Mutations in a nanobody modelled against PapB

The starting design was a 124-residue nanobody that sat with all three CDR loops against a helical surface of PapB, a regulator of the major pilus subunit operon in Enterobacteriaceae. All structures and effects on binding were predicted by computer, and none was measured. Residues are numbered sequentially along each chain, not by an antibody scheme.

Target sequence: MDGVVSDYNFFLEKSHCSRIRRGVIKPGILTDEQYELLIELSPVYSSKIIYAMRDYLVAGHPRKTVCERHNVSNGYLSTSLKKLYYTNSVVIRLMQIYKSNHQ

Starting nanobody: QVQLVESGGGLVQAGGSLKVSCAASGRTYSPLIDAWFRQAPGKEREFVSGIRFSGRTEYADSVKGRFTISRDNTKNTVSLQMDSLKPEDTAVYYCAAADRYPSDLTNPAAYDYWGQGTQVTVSS

This is the structural model for those sequences.
């Protein structure tokens, strides 16, 4: 029983991690408009972390600098970025579907 | 405790200009959205303009091209430059702020903090 449940949960976690990787964004490449749209799609972030992730994704500042500047832990930044990367992965999939339908 | 205080209201002749400002205190981080609303006697409070954390702006159709919203992060102030003023612009102007990204910037219920308002009167 426990082994079966653990395998199922591990499979779900691996599947979710794979999706996050497909949506990863290089630091410094995002425009403000792109970032705003991603935040709009998943409005679960506080002002503090929104400004922190902006410094990382848009301005390209190093993670350590961002964490110190905004007084956020590396774990909190990482968790928040993973949520954003998941959202971006869904956007990428929607784009592919729309391209197929549009020809 | 977050407090918003408007200033700069007054009496001006039609065709004139006026700038209202909103100062925020008691806040560690800038809000995600700053906005101006107005309420004329006998009317509902209405959206005038908003500015997002990125600097992107929105305007009500009735003020587009005449009003300009701006934010000074150094002074933690939001301003509304009002040009080509009309008697219809006469109202109490309120600043508002939201700490969550609202889906409808024009909805007063989306905003967490409000100032007490500043009177703008435009005479013919």

In CDR1, Tyr29, Pro31 and Leu32 met the target around Ser47, Lys48, Ile50, Tyr51 and His70. In CDR2, Phe53 lay against target Tyr35, Glu36, Ile50, Tyr51 and Arg54, while Arg52, Ser54 and Arg56 also gathered at Glu36. Tyr101 of CDR3 rested on target Glu40. Each trial mutated the nanobody and was compared with the parent sequence, the best design up to that point.

Trial 1 changed proline 31 to tryptophan, arginine 100 to aspartate and tyrosine 101 to serine. The Pro31 backbone had hydrogen-bonded to target Tyr51, Arg100 had no stable contact, and Tyr101 had rested on target Glu40. Predicted affinity was much lower, and the mutations were dropped. No reliable binding mode emerged. Removing a ring and adding negative charge near an acidic surface may both have contributed.

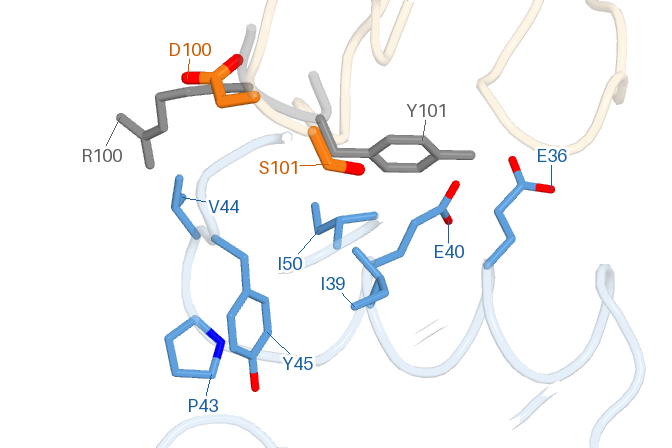
Tyrosine 101 to serine and arginine 100 to aspartate near target Glu36, Ile39 and Glu40, with old side chains gray, new ones orange and target residues blue. In every panel, a dashed line is a polar contact in that particular model; the text goes by what most predictions agree on, which may be fewer bonds.

Trial 2 changed serine 30 to tryptophan, serine 54 to threonine and alanine 98 to serine. Ser30 had grazed target Ser47 and Tyr51, Ser54 had touched Asp32 and hydrogen-bonded to Glu36, and Ala98 had no lasting contact. Predicted affinity was much higher, and this became the parent sequence. Trp30 lay against target Tyr51, which also gained packing from Leu32 and a hydrogen bond from framework Arg71. Thr54 added packing and a backbone hydrogen bond with target Arg54, and Ser103 reached Glu40, while Ser98 stayed uninvolved. The larger side chains probably filled out the interface, although this trial could not apportion the credit.

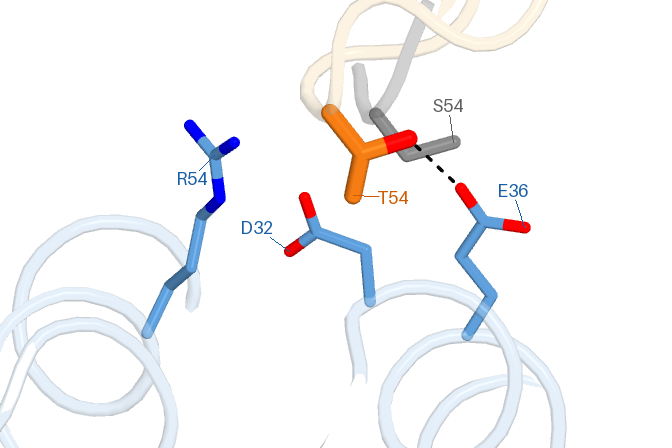
Serine 54 to threonine beside target Asp32, Glu36 and Arg54.

Trial 3 changed tryptophan 30 and proline 31 to glutamate, arginine 52 to glutamine and arginine 56 to serine. The first two had engaged target Tyr51, and both arginines had formed salt bridges with Glu36. The set was expected to hurt binding severely and was discarded. The complex could not be modelled with confidence. Losing two positive charges and gaining two negative ones plausibly suited the acidic patch poorly, and the tryptophan ring was gone too.

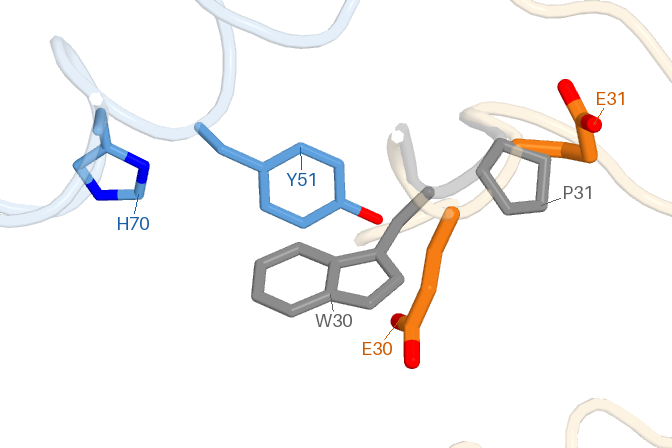
Tryptophan 30 and proline 31 to glutamate, with target Tyr51 and His70.

Trial 4 changed tyrosine 29 and leucine 32 to phenylalanine and tyrosine 101 to glutamate. Tyr29 had touched target Ser47, Lys48 and Tyr51 and hydrogen-bonded to His70. Leu32 had lain against Ser47, Ile50 and Tyr51, and Tyr101 against Glu36, Ile39 and Glu40. The variant had far lower predicted affinity, so the parent sequence stood. Its placement was uncertain, but possible causes included the missing hydroxyl at 29, crowding at 32 and repulsion between Glu101 and the target glutamates.

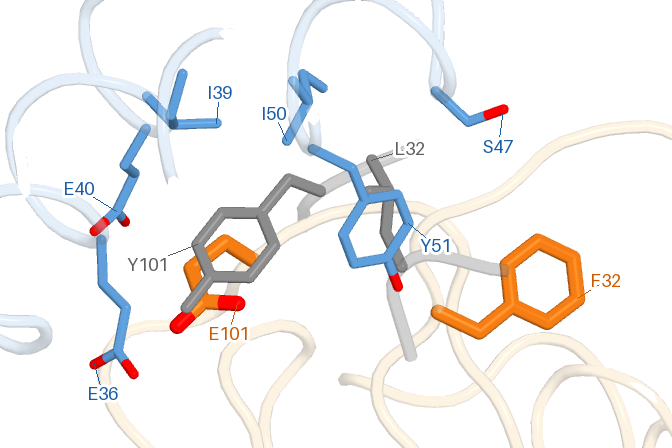
Tyrosine 101 to glutamate and leucine 32 to phenylalanine, with target Glu36, Glu40, Ile50 and Tyr51.

Trial 5 changed proline 31 to isoleucine, phenylalanine 53 and threonine 54 to tryptophan, and tyrosine 101 to arginine. Pro31 had bonded to target Tyr51, Phe53 had sat among Tyr35, Glu36, Ile50, Tyr51 and Arg54, Thr54 had bonded to Glu36 and Arg54, and Tyr101 had covered Glu36, Ile39 and Glu40. Predicted affinity fell sharply, and nothing was kept. Arg101 hydrogen-bonded to the target backbone at Glu40, Ser42 and Val44, and Arg52 and Arg56 gained salt bridges to Glu40. However, Trp53 missed Glu36 and Ile50, Trp54 made neither threonine bond, and Tyr29 and Trp30 lost their hold on His70 and Tyr51, respectively. The bulky pair may have shifted the nanobody, at a cost the new polar contacts did not repay.

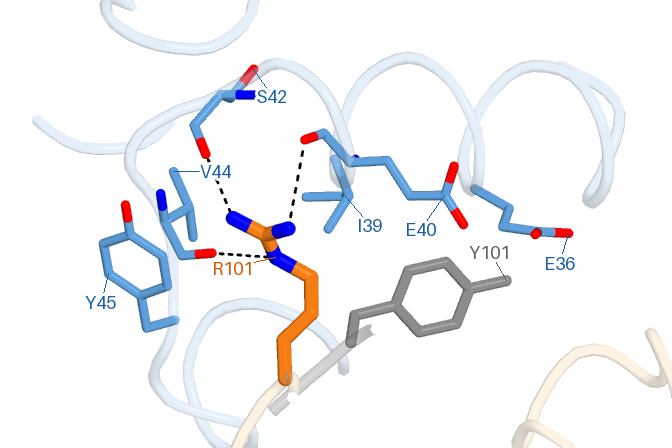
Tyrosine 101 to arginine, with target Ile39, Glu40, Ser42, Val44 and Tyr45.

Trial 6 returned threonine 54 to serine. Thr54 had packed against target Asp32, Glu36 and Arg54 and hydrogen-bonded to the last two. This mutation was expected to hurt, and threonine stayed. Serine kept the bond to Glu36 but no longer reached Arg54, while Leu32 came away from target Tyr51 and Ser103 from Glu40. The threonine methyl group seemed to improve the fit while preserving a useful hydroxyl.

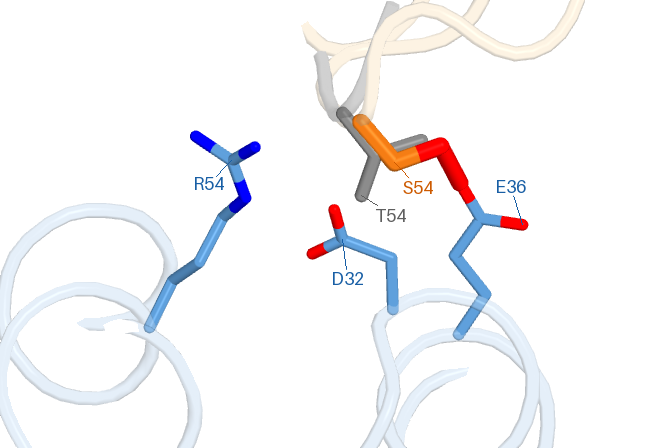
Threonine 54 to serine beside target Asp32, Glu36 and Arg54.

Trial 7 changed tryptophan 30, which lay against target Tyr51, to isoleucine. Predicted affinity was lower, and the mutation was not retained. Isoleucine still touched Tyr51, and Phe53 gained target Ile39, but the Arg71 bond to Tyr51 and the Ser103 contact with Glu40 disappeared. A broad aromatic ring probably seated the loop on the tyrosine better than a branched aliphatic group.

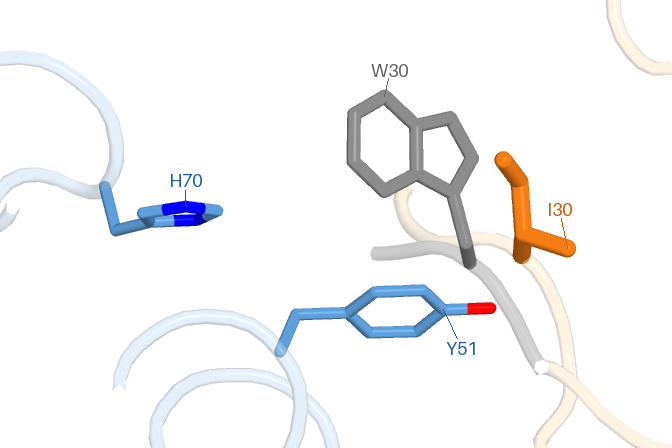
Tryptophan 30 to isoleucine, with target Tyr51 and His70.

Trial 8 changed phenylalanine 53 to valine. The ring had contacted target Tyr35, Glu36, Ile50, Tyr51 and Arg54. The substitution was expected to hurt binding and was set aside. Valine reached all of these except Glu36, and both Tyr101 and Ser103 lost their packing against target Glu40. The smaller side chain probably underfilled this largely hydrophobic site and altered how CDR3 sat.

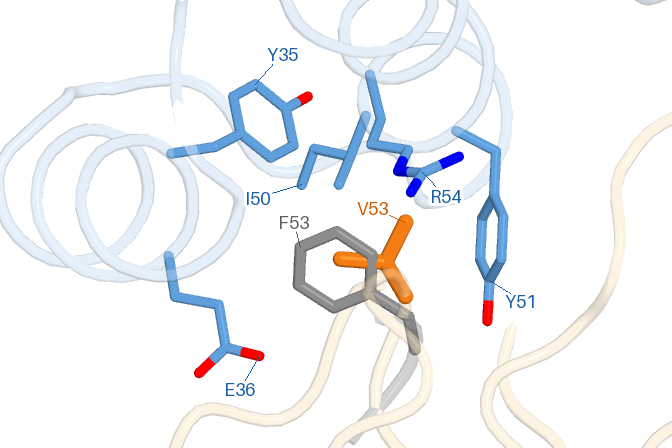
Phenylalanine 53 to valine among target Tyr35, Glu36, Ile50, Tyr51 and Arg54.

Trial 9 changed tyrosine 29 to arginine, threonine 54 to serine and arginine 56 to proline. These residues had hydrogen-bonded to target His70, bonded to Glu36 and Arg54, and formed a salt bridge with Glu36, respectively. Predicted affinity was far lower, leaving the parent sequence in place. No dependable complex was obtained. Beyond the known cost of serine, Arg29 may have been repelled by target Lys48, and proline could not supply a salt bridge.

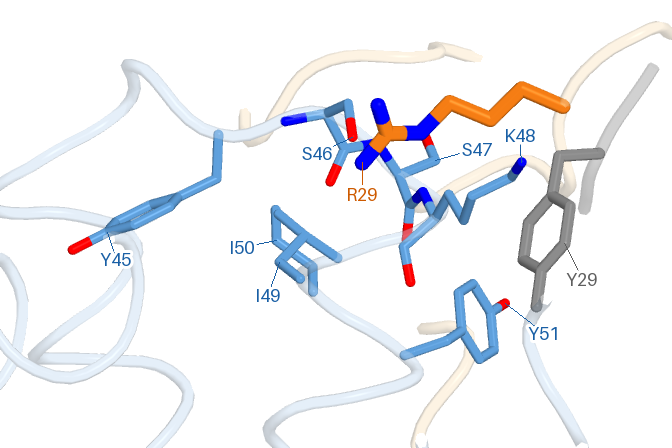
Tyrosine 29 to arginine, laid onto the parent sequence's pose, with target Ser47, Lys48 and Tyr51.

Trial 10 changed proline 102, a CDR3 residue with no stable target contact, to isoleucine. This was expected to help, and the variant became the parent sequence. Ile102 only brushed target Glu40, but neighbouring Ser103 exchanged simple packing for side-chain and backbone hydrogen bonds to that glutamate. Trp30 gained a backbone bond to target Ser47, while Tyr101 left Ile39. The benefit was probably indirect, with removal of the rigid proline letting the loop position Ser103.

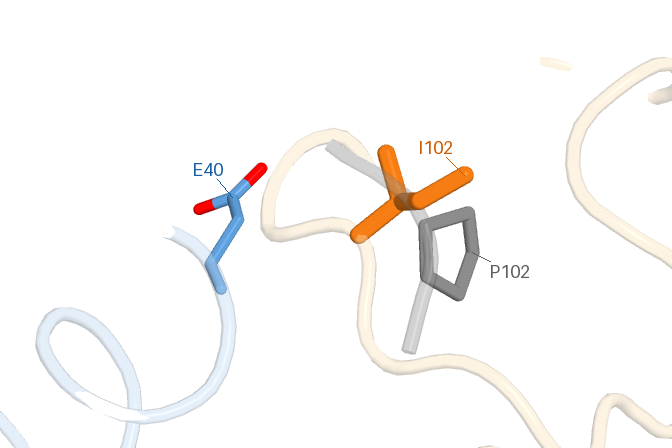
Proline 102 to isoleucine near target Glu40.

Trial 11 changed tyrosine 101, then resting on target Glu36 and Glu40, to phenylalanine. Predicted affinity was about the same, and the parent sequence was kept. Phenylalanine made the same contacts, suggesting that the hydroxyl contributed little. Thr54 lost touch with target Arg54 without evident cost, so that contact alone might not explain the preference for threonine.

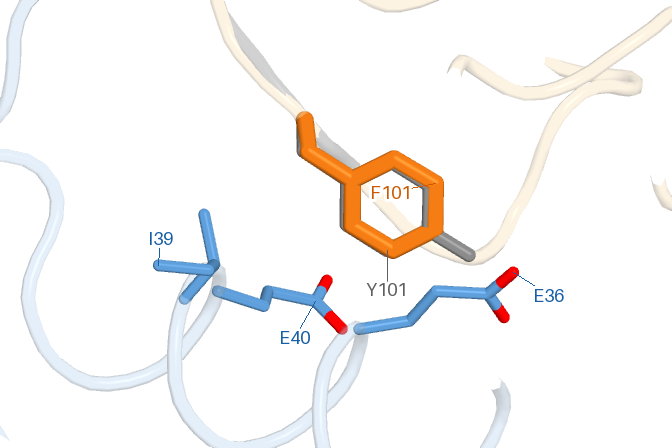
Tyrosine 101 to phenylalanine, with target Glu36, Ile39 and Glu40.

Trial 12 changed tryptophan 30 to proline, threonine 54 to serine and proline 108 to leucine. Trp30 had engaged target Ser47 and Tyr51, Thr54 had met Asp32, Glu36 and Arg54, and Pro108 had no lasting contact. Together they were expected to hurt, and none was adopted. Pro30 touched Tyr51 but lost the backbone bond to Ser47. Ser54 kept both hydrogen bonds yet packed only against Asp32, and Leu108 remained uninvolved. The result fitted the earlier losses from smaller side chains at 30 and 54.

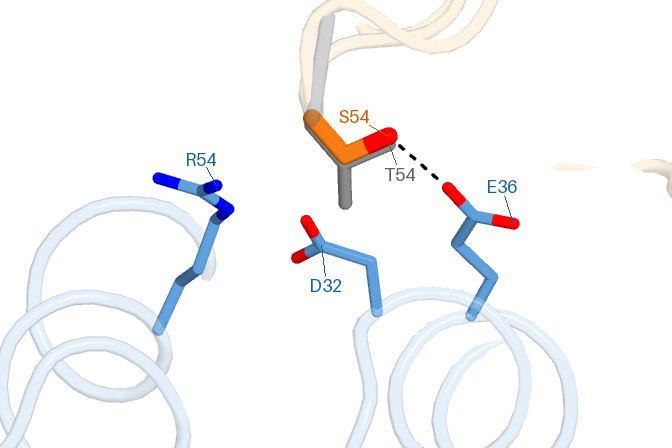
Threonine 54 to serine, shown with target Asp32, Glu36 and Arg54.

Trial 13 changed tyrosine 29 to phenylalanine, arginine 52 to glutamine and isoleucine 102 to tyrosine. Tyr29 had contacted target Ser47, Lys48, Tyr51 and His70, whereas Arg52 and Ile102 had only skimmed Glu36 and Glu40, respectively. Predicted affinity dropped steeply, and the variant was rejected. Gln52 and Tyr102 remained marginal, but Phe29 retained only Ser47. The tyrosine hydroxyl may have anchored the ring through His70, though that mutation was not tested alone.

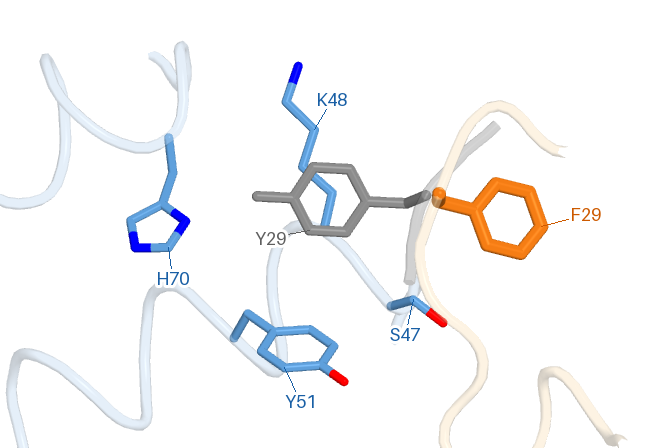
Tyrosine 29 to phenylalanine, with target Ser47, Lys48, Tyr51 and His70.

Trial 14 changed tryptophan 30 to tyrosine, proline 31 to isoleucine, leucine 32 to glutamine and isoleucine 102 to arginine. The CDR1 trio had all engaged target Tyr51, with further contacts at Ser47 and Ile50, and Ile102 had brushed Glu40. Predicted affinity was lower, so the parent sequence remained. Tyr30, Gln32 and Arg102 made only glancing contacts and Ile31 no stable one. Even the unchanged Tyr29 lost target Lys48, Tyr51 and His70. CDR1 appeared to loosen as a unit, perhaps partly because polar glutamine suited Ile50 poorly.

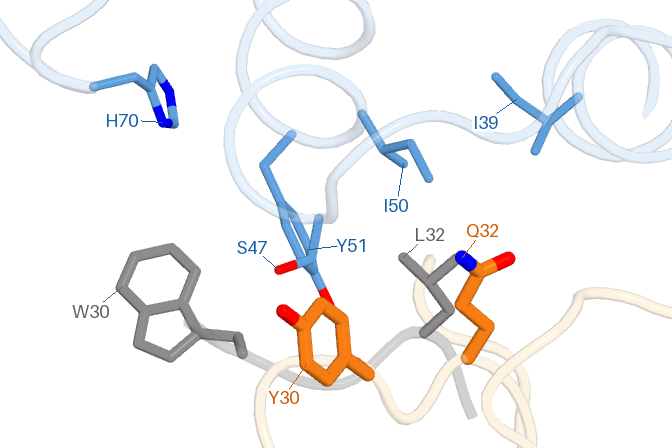
Leucine 32 to glutamine and tryptophan 30 to tyrosine, with target Ser47, Ile50 and Tyr51.

Trial 15 changed tyrosine 29 to glycine, phenylalanine 53 to tyrosine and threonine 54 to isoleucine. Tyr29 had spanned target Ser47, Lys48, Tyr51 and His70, Phe53 had packed against Tyr35, Glu36, Ile50 and Tyr51, and Thr54 had bonded to Glu36 and Arg54. The combination was expected to hurt greatly and was not carried forward. No trustworthy pose was found. The mutations removed a ring, added a hydroxyl at a hydrophobic site and took one away beside Glu36, any of which could have mattered.

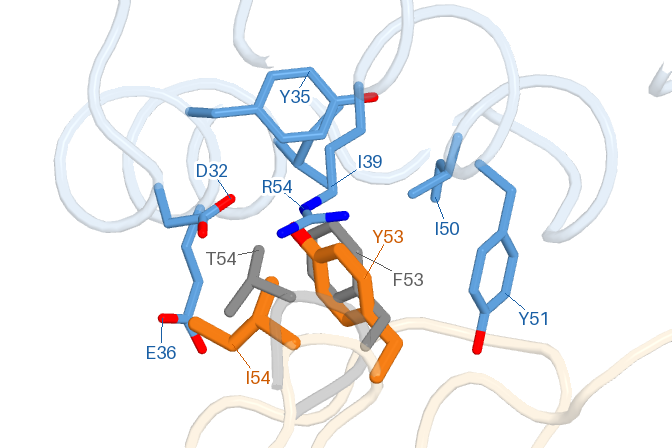
Phenylalanine 53 to tyrosine and threonine 54 to isoleucine, with target Tyr35, Glu36, Ile50 and Arg54.

Trial 16 changed isoleucine 33 to valine, arginine 52 to serine, glycine 55 to aspartate and tyrosine 101 to phenylalanine. Ile33 and Gly55 had no stable contacts, Arg52 had grazed target Glu36, and Tyr101 had rested on Glu36 and Glu40. Predicted affinity was higher, and all four mutations were kept. Ser52 hydrogen-bonded to Glu36, Phe101 also reached Ile39, and Val33 and Asp55 made no steady contact. Thr54 lost its backbone bond to target Arg54, and Arg56 lost packing against Glu36 but kept its salt bridge. Since Phe101 alone had been neutral, the short, well-placed Ser52 was a plausible but unproven source of the gain.

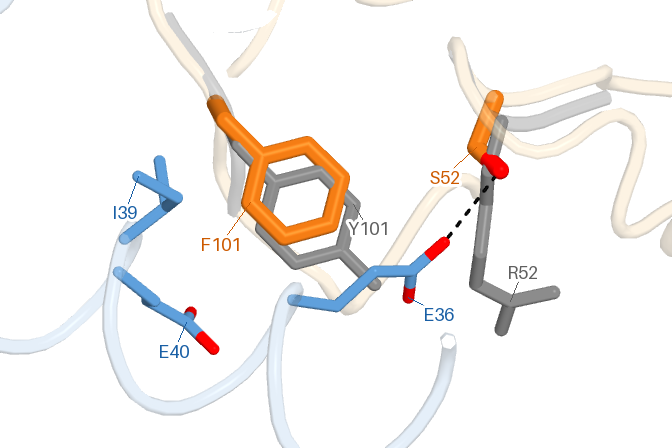
Tyrosine 101 to phenylalanine and arginine 52 to serine, with target Glu36, Ile39 and Glu40.

This variant was the best overall, with a confidently modelled interface and much higher predicted affinity than the start. It carried Trp30, Val33, Ser52, Thr54, Asp55, Ser98, Phe101 and Ile102.

Final nanobody: QVQLVESGGGLVQAGGSLKVSCAASGRTYWPLVDAWFRQAPGKEREFVSGISFTDRTEYADSVKGRFTISRDNTKNTVSLQMDSLKPEDTAVYYCAASDRFISDLTNPAAYDYWGQGTQVTVSS

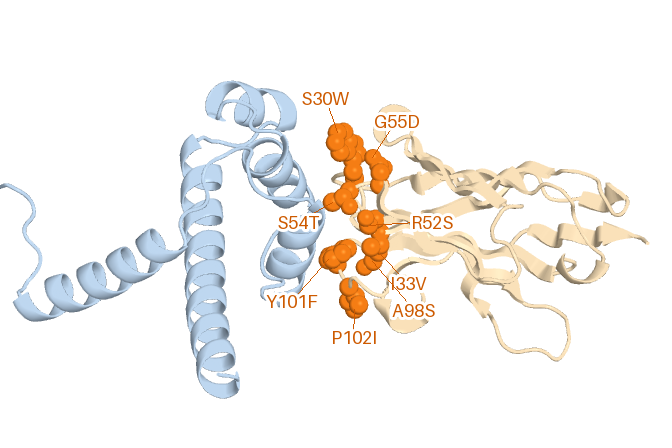
The final complex, with the target pale blue, the nanobody pale orange and side chains that differ from the start as orange spheres.

The predictions favored close hydrophobic packing around target Ile50 and Tyr51, supplied by tryptophan at nanobody position 30, leucine at 32 and phenylalanine at 53, with tyrosine at 29 bonding to target His70. At target Glu36, they favored hydrogen-bond donors, namely serine at 52, threonine at 54 and arginine at 56. At target Glu40, they favored either aromatic ring tested at 101 and a hydrogen-bonding serine at 103, preceded by isoleucine rather than proline. Single mutations argued against smaller side chains at 30, 53 and 54. Less certainly, combined mutations argued against replacing Tyr29, crowding 53 and 54 with tryptophans, or placing acidic residues at 30, 31, 100 or 101.